Interviewer: The target is a plastocyanin/azurin family copper-binding protein from Halobacteria, or possibly one domain of it: MAQETVKMEEYSFDPVRKTVSPDTAVVWKNVGSASHVVDSVQFHDVADQWQLRTQVLRSGDSAVYEFSEEGIYEYYCGLQGEDMCGVVLVGDVSLSKRLPCE

The starting minibinder is: RKIYEIFEDDEGNIIEVEFTEENGKFPLLVIRNKNDDEDDDDDVKKVVRLYKKYKEELEKELGLR

Predicted structure:
Amino acid sequence: MAQETVKMEEYSFDPVRKTVSPDTAVVWKNVGSASHVVDSVQFHDVADQWQLRTQVLRSGDSAVYEFSEEGIYEYYCGLQGEDMCGVVLVGDVSLSKRLPCE
Amino acid sequence: RKIYEIFEDDEGNIIEVEFTEENGKFPLLVIRNKNDDEDDDDDVKKVVRLYKKYKEELEKELGLR
């Protein structure tokens, strides 16, 4: 199983756009001092609906989610709002539209 | 429907596993790592190893695989 990381900083996910292959475990790691969450969302109709709402992740905490299906999976930090958002691009897909945090 | 489990590993990490029974989606694992001030790469490898271990154990316990 492949593994990839998205860092959670004070106001951002880094990177905002993360391309992975199917069957990849994505790890969100909070490397900042503020608490965050990862909340699933569908900002764009072309993106996939999915269900993710982590518990609060304090500094140093991680959350793992394994993506098995190709698709476009958008999310944001519900504590910060849509200005802190991201997308996981699974497989040979792309999102040409801008995210609210771009 | 959610299935929730809490484990503590040999190093004192609290591992919370949450399965969501929604159209065959894979479970979420939250790892609270109280002792980790190491590099991100080492931490990520540990997190994924723990994810695989506890996912497999929980699926076996619940008959999910």
């Amino acid at each position: 199983m492949a593994q990839e990381t998205v860092k959670m900083e004070e106001y951002s996910f880094d990177p905002v756009r993360k391309t992975v292959s199917p069957d990849t475990a994505v790890v969100w790691k909070n490397v900042g001092s503020a608490s965050h969450v990862v909340d699933s969302v569908q900002f764009h109709d072309v993106a996939d609906q999915w269900q993710l709402r982590t518990q609060v992740l304090r500094s140093g905490d991680s959350a793992v989610y394994e993506f098995s299906e190709e698709g476009i999976y958008e999310y944001y930090c519900g504590l910060q709002g849509e200005d802190m958002c991201g997308v996981v691009l699974v497989g040979d897909v792309s999102l040409s539209k801008r995210l609210p945090c771009e | 429907r959610k299935i929730y489990e809490i484990f503590e590993d040999d190093e004192g990490n609290i591992i919370e596993v949450e399965f969501t029974e929604e159209n065959g989606k894979f479970p979420l694992l939250v790892i609270r790592n109280k002792n980790d001030d190491e590099d991100d790469d080492d931490d990520v490898k540990k997190v994924v190893r723990l994810y695989k271990k506890y996912k497999e154990e929980l699926e076996k316990e619940l008959g999910l695989r």

Designer: All the structures here, and all the gains, losses and neutral effects, are computational estimates rather than measurements.

Interviewer: What is the predicted binding consequence of the mutant with Y4R, E16D and K55P?

Designer: Reduced binding, with no reliable pose. In the starting binder, Tyr4 only grazes target Gln55 and Glu16 has no steady partner, but Lys55, on the helix, forms a salt bridge with target Glu66. Proline removes that charge and tends to disrupt helices. It is a plausible cause, though the changes come together. The start remains the parent sequence.

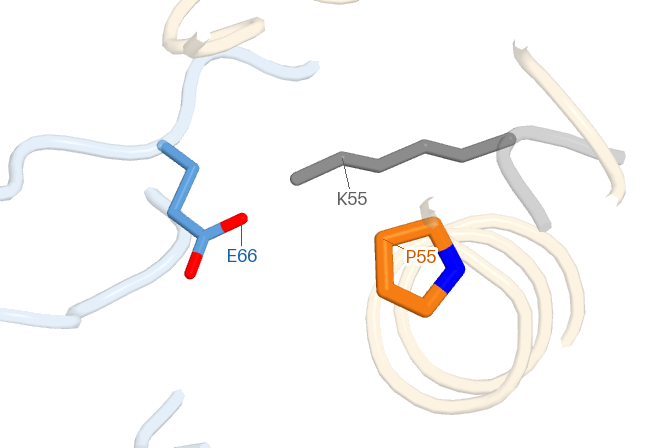
K55P laid onto the earlier pose near target Glu66, with the old side chain gray, the new one orange and target residues blue. Dashes in these pictures mark polar contacts in a single prediction; the text counts only contacts that most of the models share.

Interviewer: By your best estimate, does P27N strengthen, weaken or preserve binding?

Designer: Strengthens, by this estimate. Pro27, in the binder's third strand, brushes target Val64, while asparagine lightly touches Leu52, Val64 and Tyr65. Such faint contacts explain little. Asparagine does have the backbone NH that proline lacks, which may suit a strand pairing with the target. P27N enters the parent sequence.

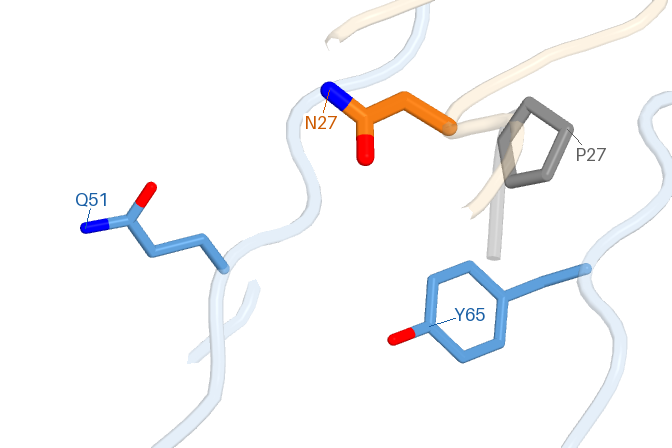
P27N with target Gln51 and Tyr65.

Interviewer: Is the L29M mutant expected to hold onto the target as well as before?

Designer: Yes, about as well. Either residue at this third-strand position makes a backbone hydrogen bond with target Val64, which needs no particular side chain. Binder Asn27 gains a backbone bond to target Glu66, while binder Leu28 loses its packing against Thr54. The parent sequence keeps leucine.

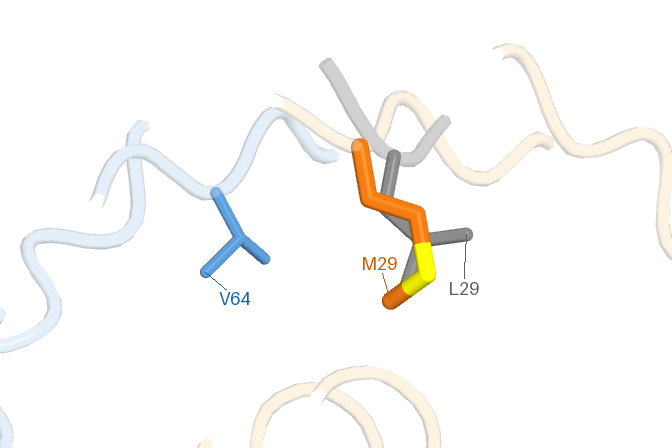
L29M with target Val64.

Interviewer: Sum up the predicted effect of D43L with K55Y.

Designer: Greatly reduced binding, and the model cannot place the binder with confidence. Each change removes a salt bridge from the helix: Asp43 pairs with target Lys29, and Lys55 with target Glu66. Neither leucine nor tyrosine supplies the matching charge, although I can't divide the loss between them. Both are dropped.

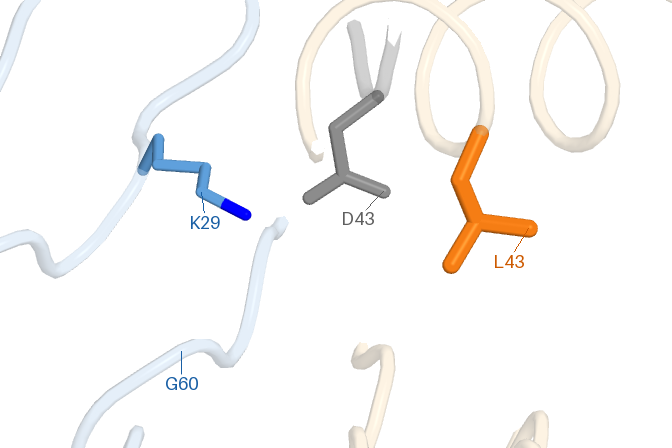
D43L laid onto the earlier pose, with target Lys29 and Gly60.

Interviewer: Would you estimate that L28F with K55W strengthens, weakens or preserves binding?

Designer: Weakens it greatly, in the prediction, leaving no dependable pose. Leu28, in the third strand, rests against target Thr54, and a phenylalanine ring may be awkward there. Tryptophan at binder position 55 again gives up the charge pair with target Glu66. Either could be responsible, and neither is kept.

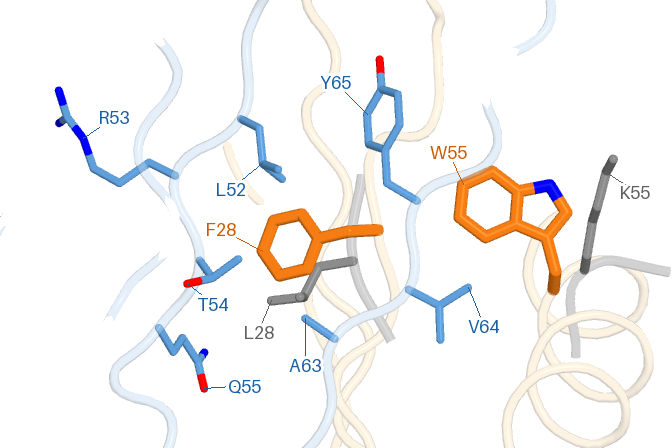
L28F and K55W, with target Leu52 through Gln55 and Ala63 through Tyr65.

Interviewer: With E16A, E22D and R32K, does the modelled binder hold on as well as before?

Designer: Yes, about as well. Alanine in the second strand loses Glu16's hydrogen bond to target Gln55, while the loop residue Asp22 sits closer against target Gln51 than glutamate does. Arg32, in the third strand, bonds to Gln55 and pairs with Asp61, but also lies near the target's like-charged Arg58. Lysine only skims Asp61. Binder Asp40 gains a salt bridge to target Lys29, so gains and losses may cancel. The parent sequence stands.

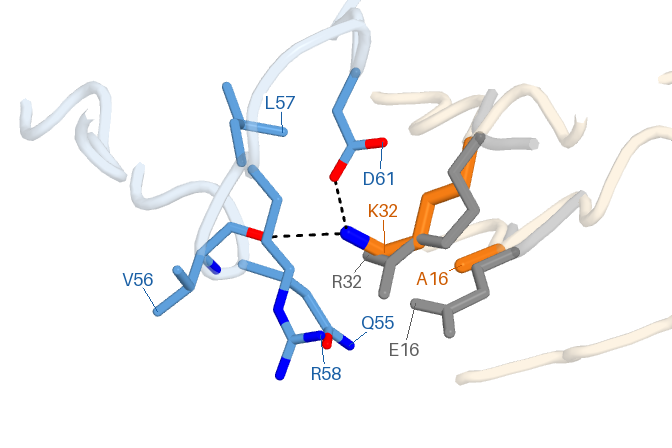
R32K and E16A, with target Gln55 through Arg58 and Asp61.

Interviewer: What is the computed consequence of K45H with Y51M?

Designer: Much reduced binding, without a credible pose. Both sit on the helix. Lys45 hardly reaches target Gln3, but Tyr51 lies against target Met1, Val64 and Glu66 and hydrogen-bonds to that glutamate. Methionine has neither the ring nor the hydroxyl, so I suspect it more, though it isn't isolated. Neither goes forward.

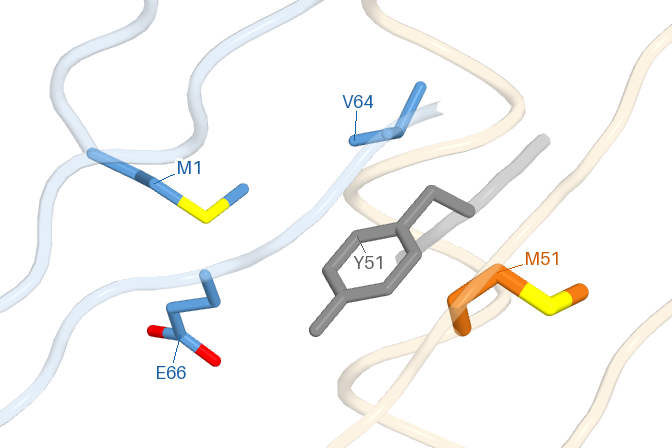
Y51M with target Met1, Val64 and Glu66.

Interviewer: What is your estimate for V48S: stronger, weaker or preserved binding?

Designer: Weaker, by this estimate, and the pose becomes uncertain. Val48 packs from the helix against target Gln3. Serine is smaller, polar and lacks valine's methyl groups, so this single change suggests that nonpolar packing matters here. Valine stays.

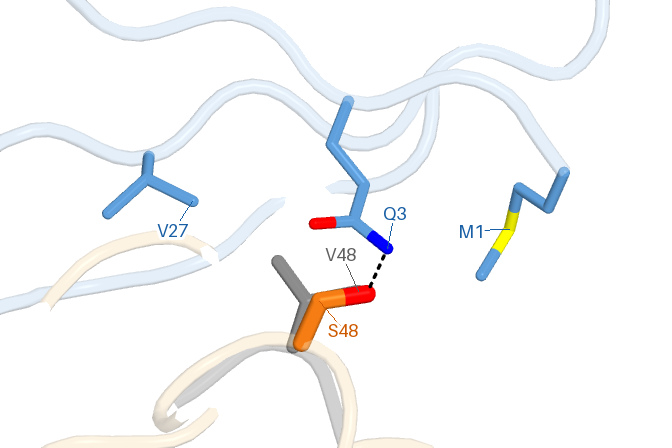
V48S with target Met1, Gln3 and Val27.

Interviewer: Is the mutant with Y4L, E16P and D43I predicted to hold on as well as its parent sequence?

Designer: No, less well, and it has no trustworthy placement. Tyr4 has only a glancing contact with target Gln55 to lose. Proline removes Glu16's hydrogen bond to that residue and may distort the second strand, while isoleucine cannot replace Asp43's salt bridge to target Lys29. The causes can't be separated, and all three are discarded.

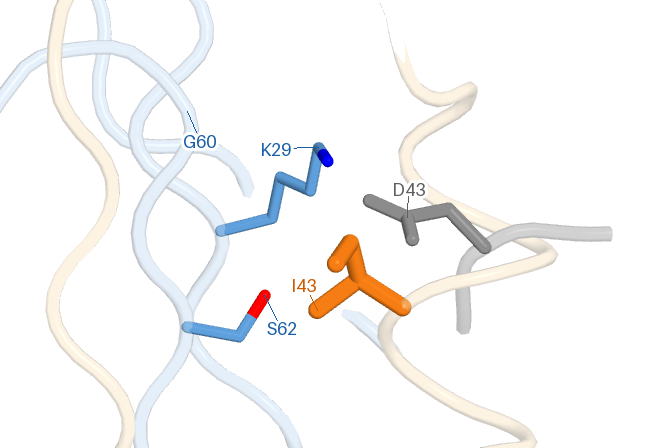
D43I laid onto the earlier pose, with target Lys29, Gly60 and Ser62.

Interviewer: Summarise the predicted effect of L28M, I31A and K34P.

Designer: Essentially unaltered binding. Met28 keeps leucine's packing against target Thr54 and adds Leu52. Ala31 retains Ile31's backbone hydrogen bond with target Ser62, suggesting that this strand position works mainly through its main chain. Binder position 34, in a loop, has no lasting contact either way. The parent sequence is unchanged.

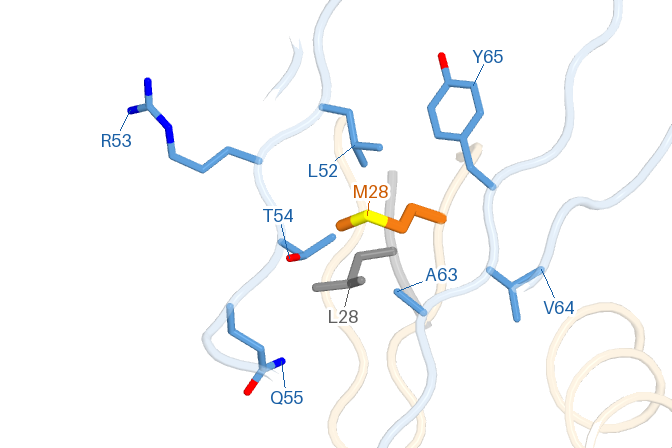
L28M with target Leu52 through Gln55 and Ala63 through Tyr65.

Interviewer: Do you estimate that E16R, L29M and D36P together strengthen, weaken or preserve binding?

Designer: They strengthen it, as modelled. Arg16 packs against target Gln55 where glutamate makes a hydrogen bond. Met29 keeps the backbone bond to target Val64, and loop position 36 has no steady contact before or after. Elsewhere, binder Val30 gains packing on target Ala63, Asp40 pairs with target Lys29 and Asp43 packs against it, while Tyr51 loses its packing on Glu66. L29M alone is neutral, which points toward the other changes or the combination. All three enter the parent sequence.

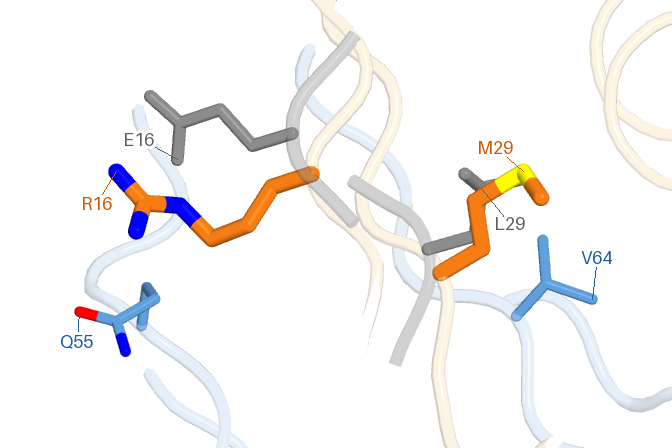
L29M and E16R, with target Gln55 and Val64.

Interviewer: Does the mutant with L28Q and N33R still hold on as well in the prediction?

Designer: Yes, and even better. Leu28 packs against target Leu52 and Thr54. Glutamine keeps the Leu52 contact and hydrogen-bonds to the backbone of target Arg53, so its amide may suit that loop. Binder Val44 also gains packing on target Thr5. Loop position 33 makes no steady contact with either side chain, but an indirect contribution remains possible. Both changes are carried forward.

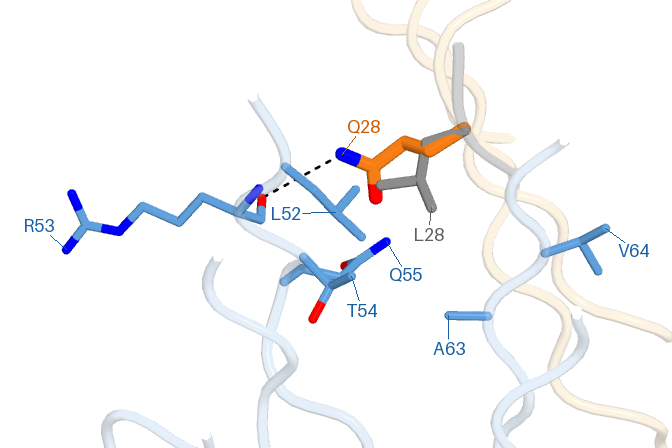
L28Q with target Leu52 through Gln55, Ala63 and Val64.

Interviewer: What binding consequence is predicted for V47L with Y51H?

Designer: Sharply reduced binding, with no convincing pose. Val47 sits against target Ser62, where the longer leucine may crowd the helix. Histidine is shorter than Tyr51 and may struggle to cover target Met1 and Val64 while reaching Glu66. Both are possible explanations, and the parent sequence takes neither change.

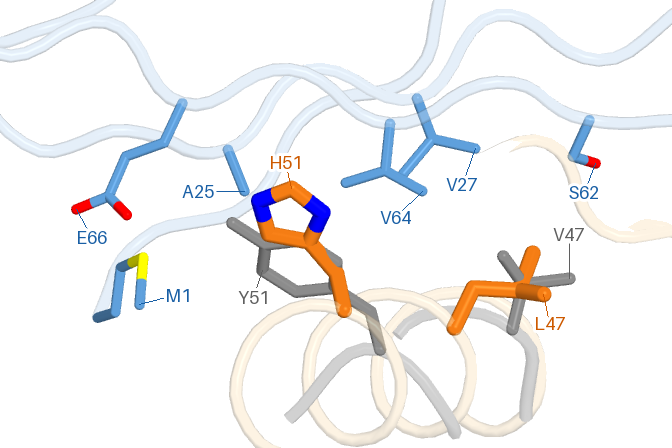
Y51H and V47L, with target Met1, Ala25, Val27, Ser62, Val64 and Glu66.

Interviewer: Does V48R strengthen, weaken or preserve binding, by your estimate?

Designer: Weakens it greatly, by this estimate, and no firm pose emerges. A long, charged side chain replaces the valine against target Gln3. Since the small, polar serine also loses ground, I infer that this spot prefers a compact nonpolar group. Val48 remains.

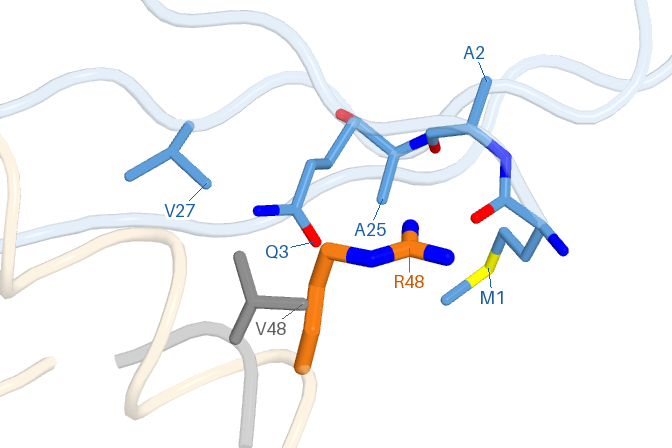
V48R laid onto the earlier pose, with target Met1, Ala2, Gln3, Ala25 and Val27.

Interviewer: With R32N, D43E and Y51F, is the binder expected to hold on as well as before?

Designer: No, far less well. Asn32 loses arginine's salt bridge with target Asp61 and only brushes nearby residues. Glu43 still touches target Lys29 but no longer forms a salt bridge. Phe51 packs on target Met1, Val64 and Glu66, yet has no hydroxyl to bond with the glutamate. Packing shifts elsewhere too, with binder Val30 moving from target Leu57 and Ala63 to Thr54. The lost polar pairings may matter collectively. Nothing is retained.

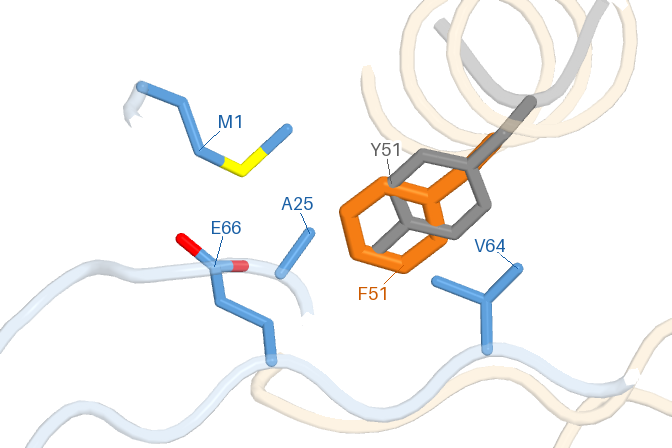
Y51F with target Met1, Ala25, Val64 and Glu66.

Interviewer: Sum up the computed effect of M29L with V44S.

Designer: Enhanced binding. On the helix, Val44 packs against target Thr5, Val27 and Lys29. Serine keeps the Val27 contact and hydrogen-bonds to Thr5, a natural partner for a hydroxyl. Binder Asp41 also bonds to Thr5, and Arg16 trades packing on target Gln55 for a salt bridge with Asp61. The restored Leu29 loses the backbone bond to target Val64 and makes only light contacts. The new polar pairings may outweigh the losses, though serine isn't tested alone. Both changes join the parent sequence.

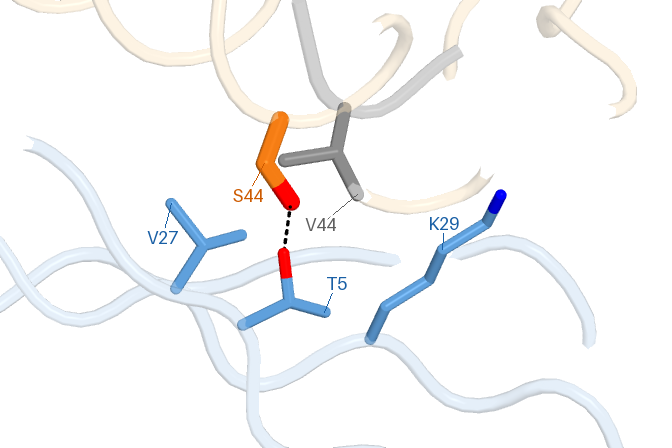
V44S with target Thr5, Val27 and Lys29.

Interviewer: Would you estimate that D37T with D43S strengthens, weakens or preserves binding?

Designer: Weakens it greatly, according to the model. Binder loop position 37 just grazes target Lys29 either way. Ser43 hydrogen-bonds to that lysine, but lacks aspartate's charge for a salt bridge. Binder Arg16 also loses its bonds to target Asp61 and the Val56 backbone, and some new packing elsewhere apparently fails to compensate. The parent sequence stays as it is.

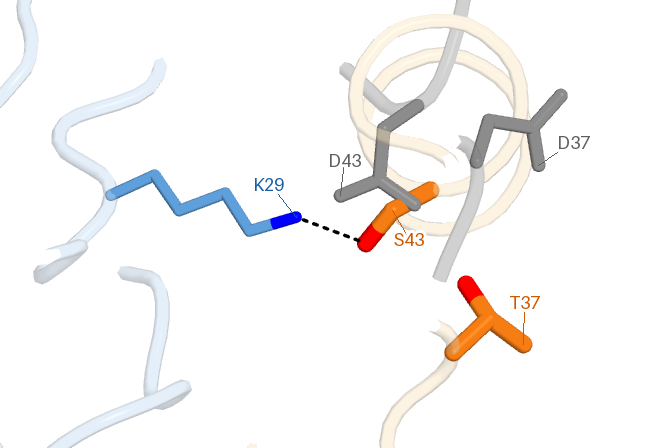
D43S and D37T, with target Lys29.

Interviewer: Which design comes out best overall?

Designer: The one carrying E16R, P27N, L28Q, N33R, D36P and V44S. It is predicted to bind far better than the start, with a confidently modelled interface: RKIYEIFEDDEGNIIRVEFTEENGKFNQLVIRRKNPDEDDDDDSKKVVRLYKKYKEELEKELGLR

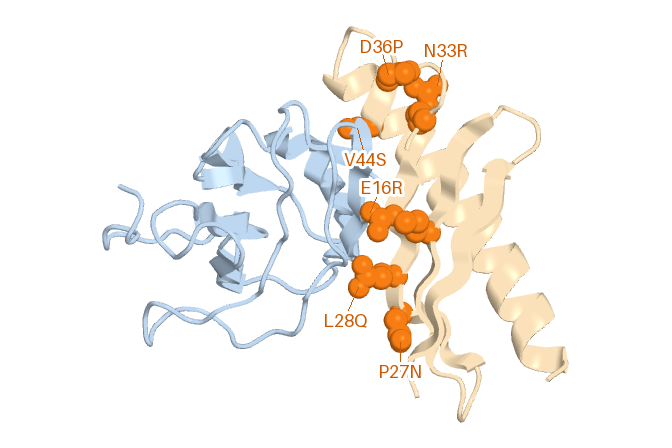
The whole final complex, with the target pale blue, the binder pale orange and side chains that differ from the start as orange spheres.

Interviewer: What does this target want from a binder?

Designer: The predictions favor a helix with charges matched to the target: Asp40 for Lys7 and Lys29, Asp43 for Lys29, and Lys55 for Glu66. Between them, they favor polar Asp41 and Ser44 facing target Thr5, compact valines at 47 and 48 against the surface formed by Gln3, Ala25, Val27 and Ser62, and Tyr51 covering Val64 while bonding to Glu66.

On the binder's strands, they favor asparagine over proline at 27, Gln28 bonding to the target's loop backbone, nonpolar Val30 against Leu57, and Arg16 and Arg32 pairing with Asp61. Position 31 bonds to target Ser62 through its backbone and appears tolerant of a smaller side chain.

The clearest thing to avoid is a polar or charged replacement for binder Val48. Every mutant replacing Asp43, Tyr51 or Lys55 is also predicted to bind less well, so the predictions favor keeping them, although those changes always come with others.